Researcher: The target is the iron-sulfur cluster assembly protein CyaY from Moritella: MTDSEFHQQVDELLISFEEIIDDSDVELDYENSNSILTLYCRDGSQIILNKQTPLHQIWVATKTNGHHFELIHDVWVDNRTQQVLSAVLTDAVKNQGGENVSF

The starting nanobody, numbered sequentially like the target, is: EVQLVESGGGLVQPGGSLRLSCAASGRTSSTYMKGWYRQAPGKGRELVAGIFVVDDDTGYADSVKGRFTISRDNAKNTLYLQMNSLRPEDTAVYYCAFLTTSEDRDVRGNKVYWGQGTLVTVSS

The two are predicted to dock like this:
Amino acid sequence: MTDSEFHQQVDELLISFEEIIDDSDVELDYENSNSILTLYCRDGSQIILNKQTPLHQIWVATKTNGHHFELIHDVWVDNRTQQVLSAVLTDAVKNQGGENVSF
Amino acid sequence: EVQLVESGGGLVQPGGSLRLSCAASGRTSSTYMKGWYRQAPGKGRELVAGIFVVDDDTGYADSVKGRFTISRDNAKNTLYLQMNSLRPEDTAVYYCAFLTTSEDRDVRGNKVYWGQGTLVTVSS
């Protein structure tokens, strides 16, 4: 995967997360700026998704953990914990504000 | 509000080692990640190593894995990069960065604080 392909694929993924939030009735605000998607959770904490193009990874900071996701067989997986990005994000939003959003 | 000062750069032969330091001052409590970036001539600034503040989880660019180690000393408010087995392609200006969150929900936007950079030259 080239850097350009990575950039495009991750940008599309982040937009899909934004659309999921927009289509929901949950209290979850977000901002996408300079390849960083920030979710503003109900408890006042944040979840930060940072695109790391040179590494071909998505770096995510939750209230409790840092994660490095890489694309393995079309699924974004944390290479240390084997957790899936969509599940980590879904769980973090619930834990940091009680909102139920399936990513 | 955050000031970062890098030190430890210099000229070193291939196979040598350097330890970079980044002394931070000011209000650092909103920092969620700290990192070392580098910029080689004619290229963009790229992440070399990062560390998450919440759990000290670390990540590295493939080109430096096994050779570089990021660490921090919270008592001294200092970030380190130990660089071993240096190669000519590691030649670059190295920048320390603190990535911060907004502590006020009414104020949006995360901010990146950068140091001035320290030059590392690896040459025989």

Modeller: All structures and binding effects here are computed predictions, not experimental findings.

Researcher: Does Y32T with G59D in the nanobody cost us any binding?

Modeller: Yes, predicted binding falls, so we keep the starting design. T32 still meets target I48, and D59 presses against target W59 and H68, which glycine only grazes. Binder D57 and T58 lose their hydrogen bonds to that histidine, suggesting crowding.

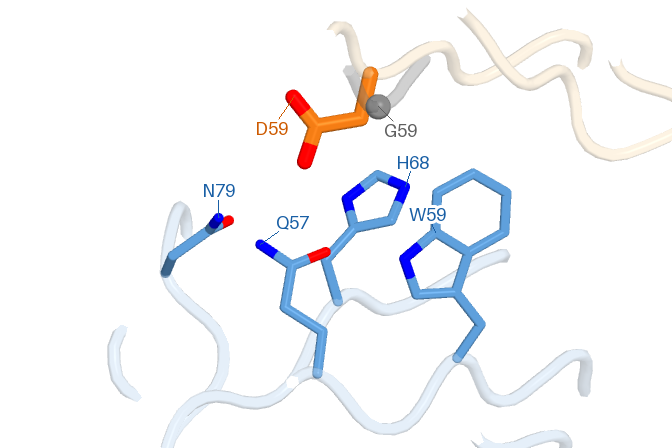
G59D near target W59 and H68, with the old side chain gray, the new orange and target residues blue. Dashes in these pictures mark polar contacts in a single prediction; some don't hold up in repeat predictions, and the text doesn't count them.

Researcher: What's the binding outcome of G59L with T101N?

Modeller: A large predicted reduction. The mutant cannot be placed reliably, so there are no new contacts to explain it.

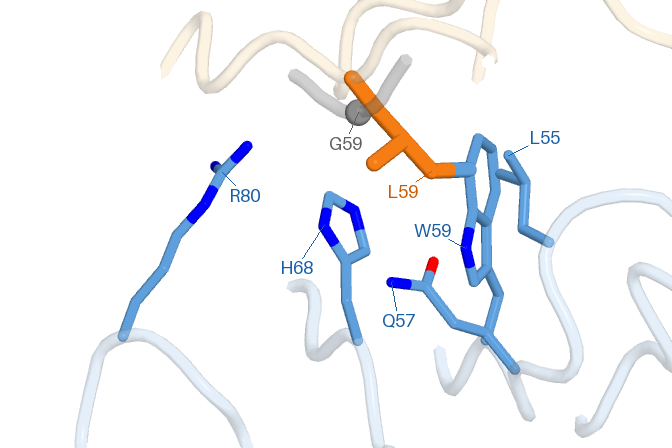
G59L near target L55, W59 and H68.

Researcher: Would you keep the S102A, G109S mutant or drop it?

Modeller: Either way; modelled binding hardly shifts, so we leave it. Binder residue 102 bonds to target Q46 through its backbone, which alanine preserves. S109 loses glycine's backbone hydrogen bond to target E31, apparently at little cost.

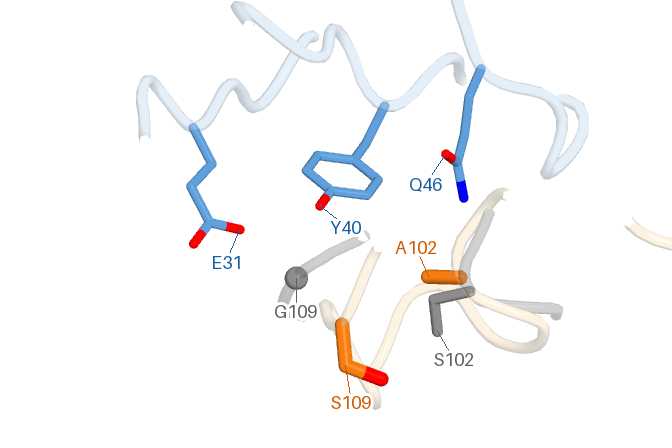
G109S and S102A with target E31, Y40 and Q46.

Researcher: Does F52M with G59K reduce binding?

Modeller: Yes, sharply, in the prediction. In CDR2, F52 lies against target W59, V60, A61, G66 and H68, whereas methionine reaches only W59. K59 adds contacts, but binder T58 loses its bond to target H68. Either mutation could be responsible.

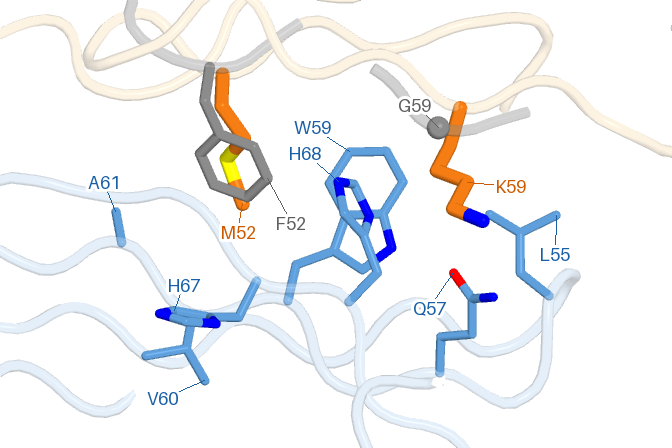
F52M and G59K with target L55, W59, A61 and H68.

Researcher: Sort S102T with R105Y: stronger binder, weaker binder or no change.

Modeller: No real change is predicted, and neither is kept. T102 loses the backbone bond to target Q46, and Y105 gives up arginine's contact with target G44, so these CDR3 contacts seem dispensable.

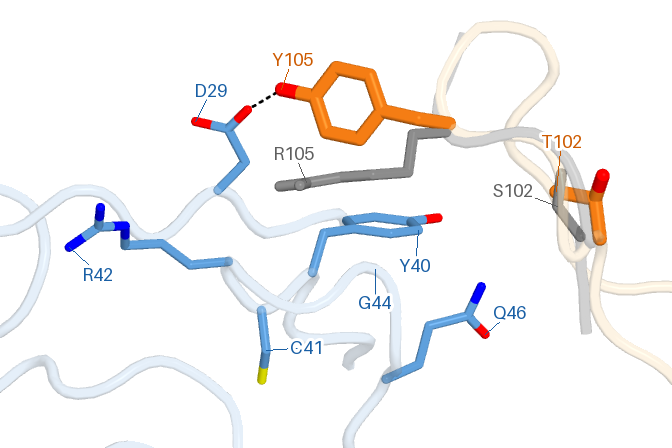
R105Y and S102T with target Y40, G44 and Q46.

Researcher: What does M33I with T101V do to affinity?

Modeller: It raises predicted affinity, and this becomes the working design. I33 still touches target W59, and V101 target Q46 and I48. Valine replaces threonine's hydroxyl with a methyl, which may suit the nonpolar I48, but the mutations' effects cannot be separated.

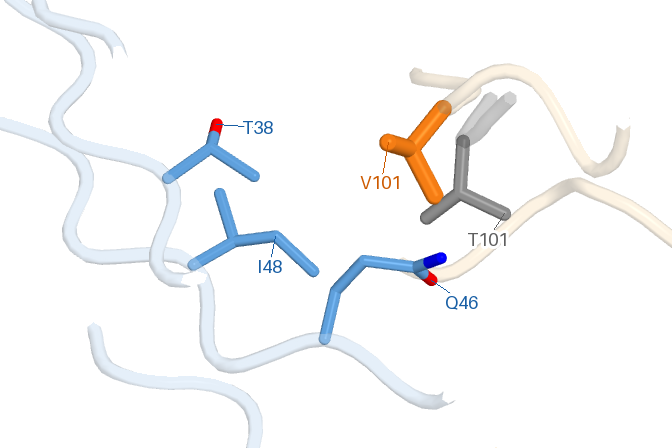
T101V with target T38, Q46 and I48.

Researcher: Does adding Y32F and F52L cost us anything?

Modeller: No, computed binding holds, and the working design stands. F32 trades tyrosine's hydrogen bond to target N50 for packing against target I36 and N50, while L52 retains only target W59 and G66. A gain may be offsetting a loss.

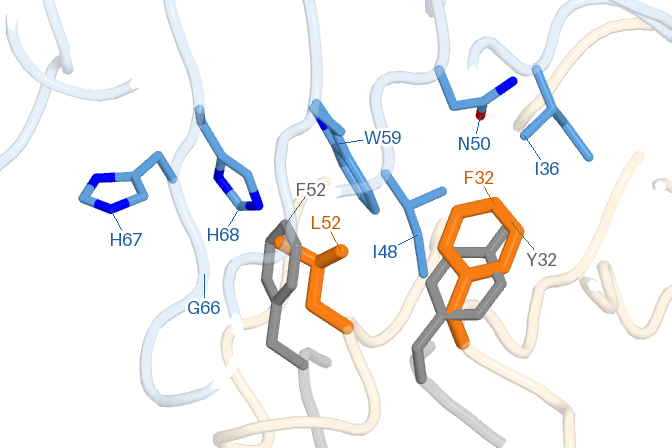
F52L and Y32F with target I36, I48, N50 and W59.

Researcher: What's the outcome of Y32S with G59L?

Modeller: A large reduction in predicted binding. Y32 rests on target I48 and A61 and bonds to target N50, while the short serine scarcely reaches that surface. L59 lodges against target W59 and H68, and binder F52 loses some packing.

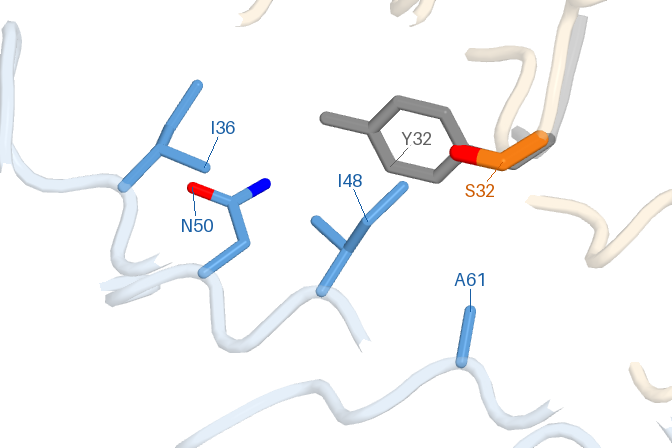
Y32S with target I48, N50 and A61.

Researcher: Would you keep F52L with N110A?

Modeller: Drop it; modelled binding suffers. L52 no longer reaches target V60 and A61. A110 still touches target I36 but lacks the amide that hydrogen-bonds to target T38.

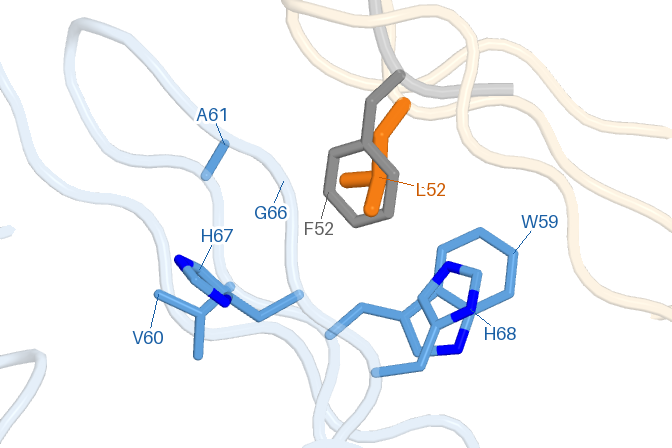
F52L with target W59, V60, A61 and H68.

Researcher: Does F52K with S102Q reduce binding?

Modeller: Yes, the predicted loss is large. No dependable binding arrangement emerges, so contacts cannot explain it. Placing a charge where the binder's phenyl ring sits is a plausible cause.

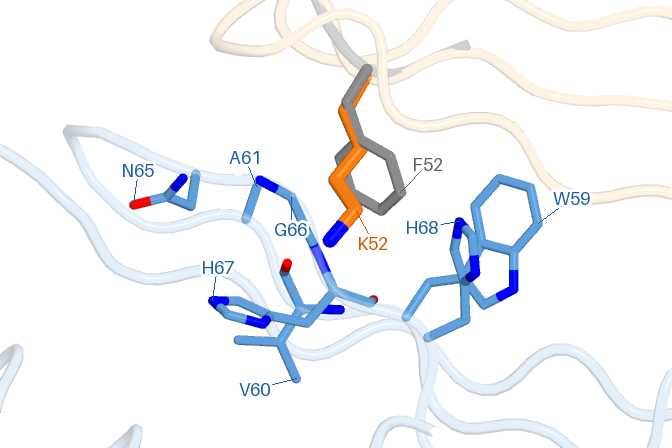
F52K, laid onto the earlier design's pose, with target W59, A61 and H68.

Researcher: Is the Y32W, D57A mutant stronger, weaker or unchanged?

Modeller: Weaker, as modelled. W32 covers target I48, N50 and A61, though without tyrosine's hydrogen bond. A57 forfeits aspartate's hydrogen bond to target H68 and salt bridge to target R80, perhaps the greater loss.

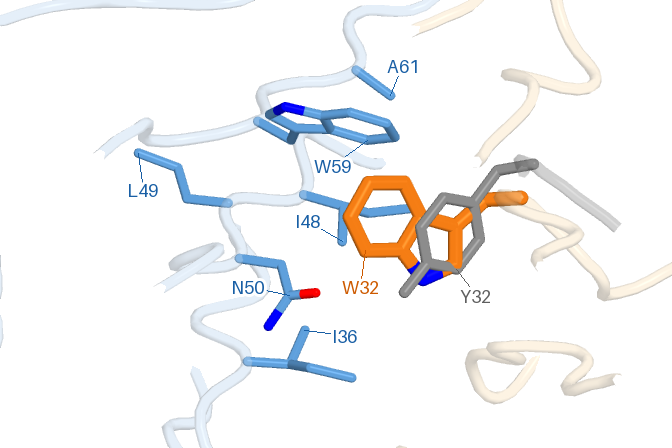
Y32W with target I48, N50 and A61.

Researcher: What does D55E with D57S do to affinity?

Modeller: It greatly reduces expected affinity. S57 keeps a hydrogen bond to target H68, and the salt bridge to target R80 passes to E55, while binder T58 loses its backbone bond. An acid at 55 apparently cannot stand in for one at 57.

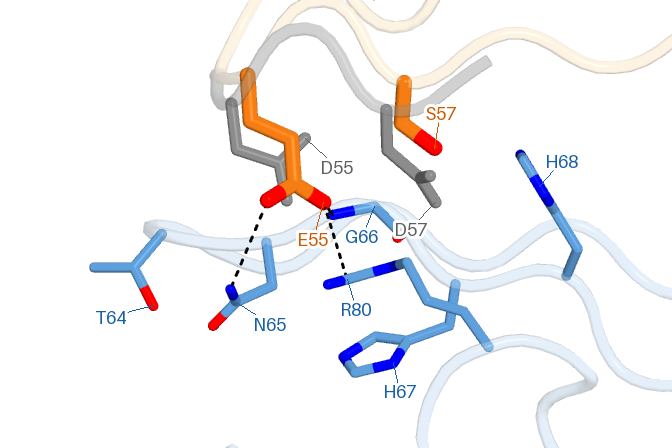
D55E and D57S with target N65, H68 and R80.

Researcher: Does Y32F with R108K cost us any binding?

Modeller: No, it gains predicted binding and becomes the working design. F32 again lies against target I36, I48 and N50, a largely nonpolar patch that plausibly suits a ring without a hydroxyl. K108 exchanges arginine's salt bridge to target D29 for a bond to the backbone of target Y30 and contact with target E31. Either mutation may contribute.

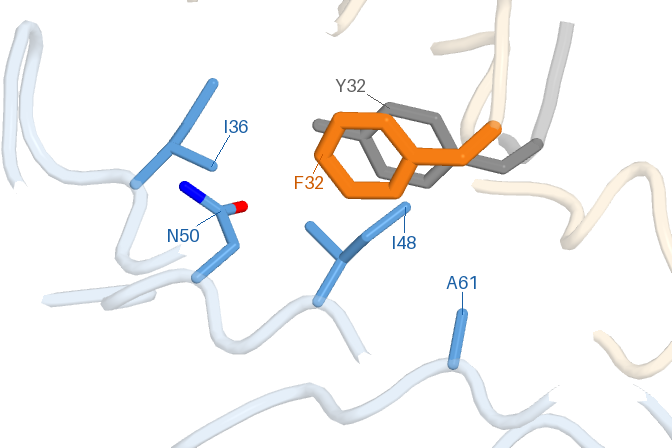
Y32F with target I36, I48 and N50.

Researcher: What's the binding outcome of I33M with G50R?

Modeller: A steep predicted reduction. M33 keeps target W59 and adds target N50. Unlike glycine, R50 bonds to target Q52, but binder L47 loses contact with that residue, and binder E46 with target P54. The bulky arginine may push the framework away.

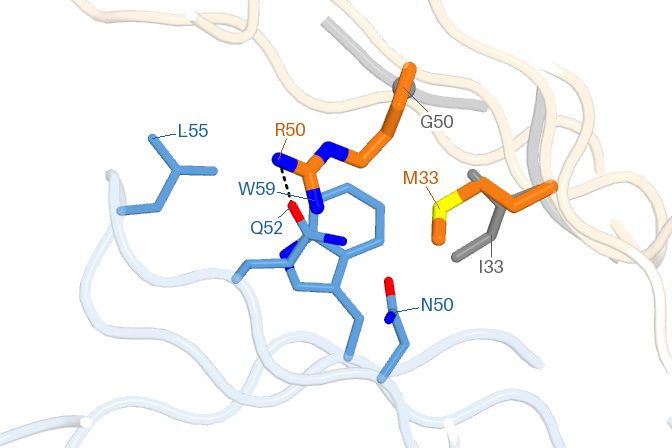
I33M and G50R with target N50, Q52 and W59.

Researcher: Would you keep F32L with I33V?

Modeller: Drop it; computed binding suffers badly. L32 holds target I48 but loses target I36 and N50, while V33 still meets target W59. The smaller side chains probably fill this surface less well.

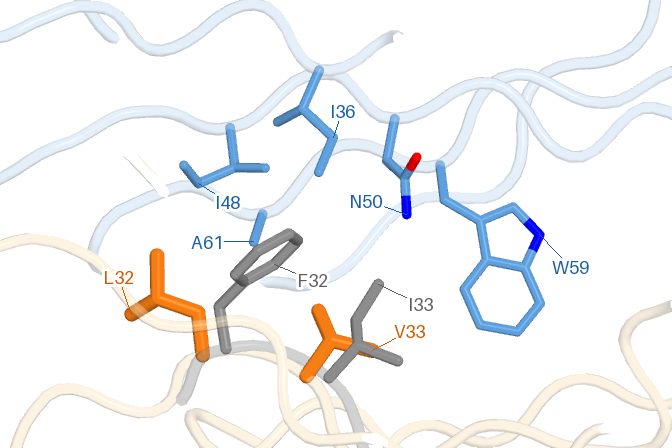
F32L and I33V with target I36, I48, N50 and W59.

Researcher: Does F52L with N110A reduce binding in the current working design?

Modeller: Yes, predicted binding falls here too. N110 now hydrogen-bonds to target E31, S33, N34, I36 and T38, and of those bonds alanine retains only the backbone one to N34. L52 also covers less than phenylalanine, so the cost may be shared.

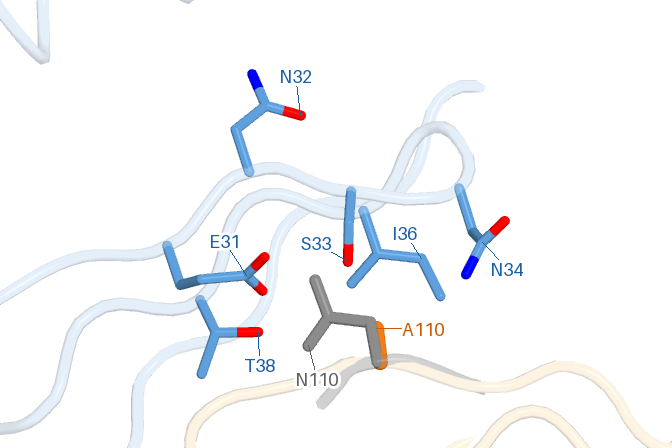
N110A with target E31, S33, N34, I36 and T38.

Researcher: Sort D57S with G109T: stronger, weaker or no change.

Modeller: Weaker, by prediction. S57 loses aspartate's links to target H68 and R80, and T109 the backbone bond to target E31. Since every mutant replacing binder D57 fares worse, that position is the likelier cause.

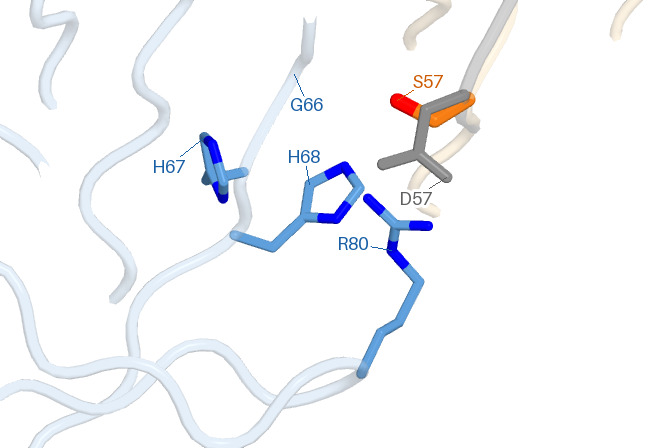
D57S with target G66, H68 and R80.

Researcher: What does S30G with G109M do to affinity?

Modeller: It raises predicted affinity, so both are carried forward. Neither serine nor glycine at binder position 30 steadily touches the target, and M109 only brushes target Y40 while losing the bond to target E31. Those contacts don't explain the gain. It may be indirect: binder S102 gains a backbone bond to target Y40, and binder K108 a contact with target D29.

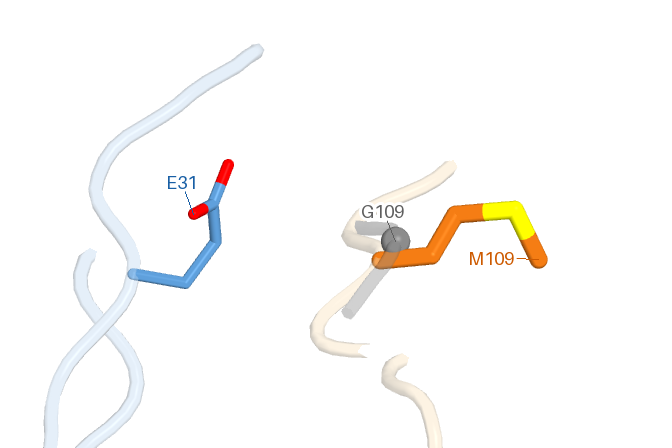
G109M beside target E31.

Researcher: Which design comes out best overall?

Modeller: The one carrying S30G, Y32F, M33I, T101V, R108K and G109M. It has a confidently modelled interface and is predicted to bind far better than the start: EVQLVESGGGLVQPGGSLRLSCAASGRTSGTFIKGWYRQAPGKGRELVAGIFVVDDDTGYADSVKGRFTISRDNAKNTLYLQMNSLRPEDTAVYYCAFLTVSEDRDVKMNKVYWGQGTLVTVSS

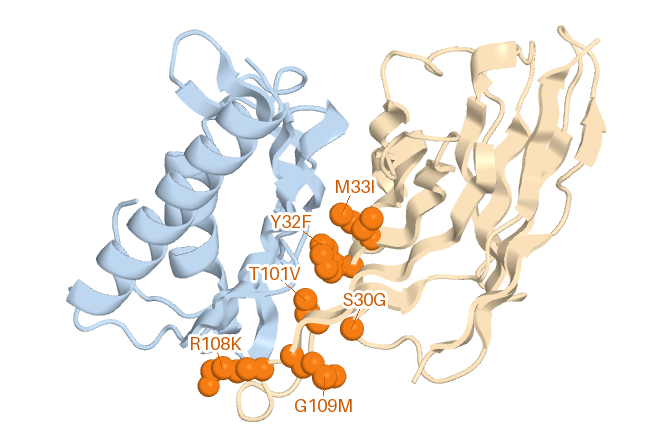
The final complex, with the target pale blue, the binder pale orange and side chains that differ from the start as orange spheres.

Researcher: What does this target want from a binder?

Modeller: The mutations come in pairs, so single-position preferences are inferences. The predictions favor aromatic rings at binder 32, over target I36, I48 and N50, and at binder 52, against target W59, A61 and H68, with phenylalanine at both. They also favor the branched, nonpolar pair I33 and V101, against target W59 and I48 respectively.

Around that core, they favor keeping binder D57 for target H68 and R80, and the amide of binder N110 for target S33 and T38. Binder R105 and K108 end up in salt bridges with target D29, although position 105 tolerates tyrosine in the starting design. Binder 102 and 109 also accept some variation.

The predictions argue against shrinking residue 32, putting methionine or lysine at 52, or removing the acid at 57. They also favor leaving binder G50 and G59 as glycines, since every mutant with a side chain there fares worse, even when it adds contacts.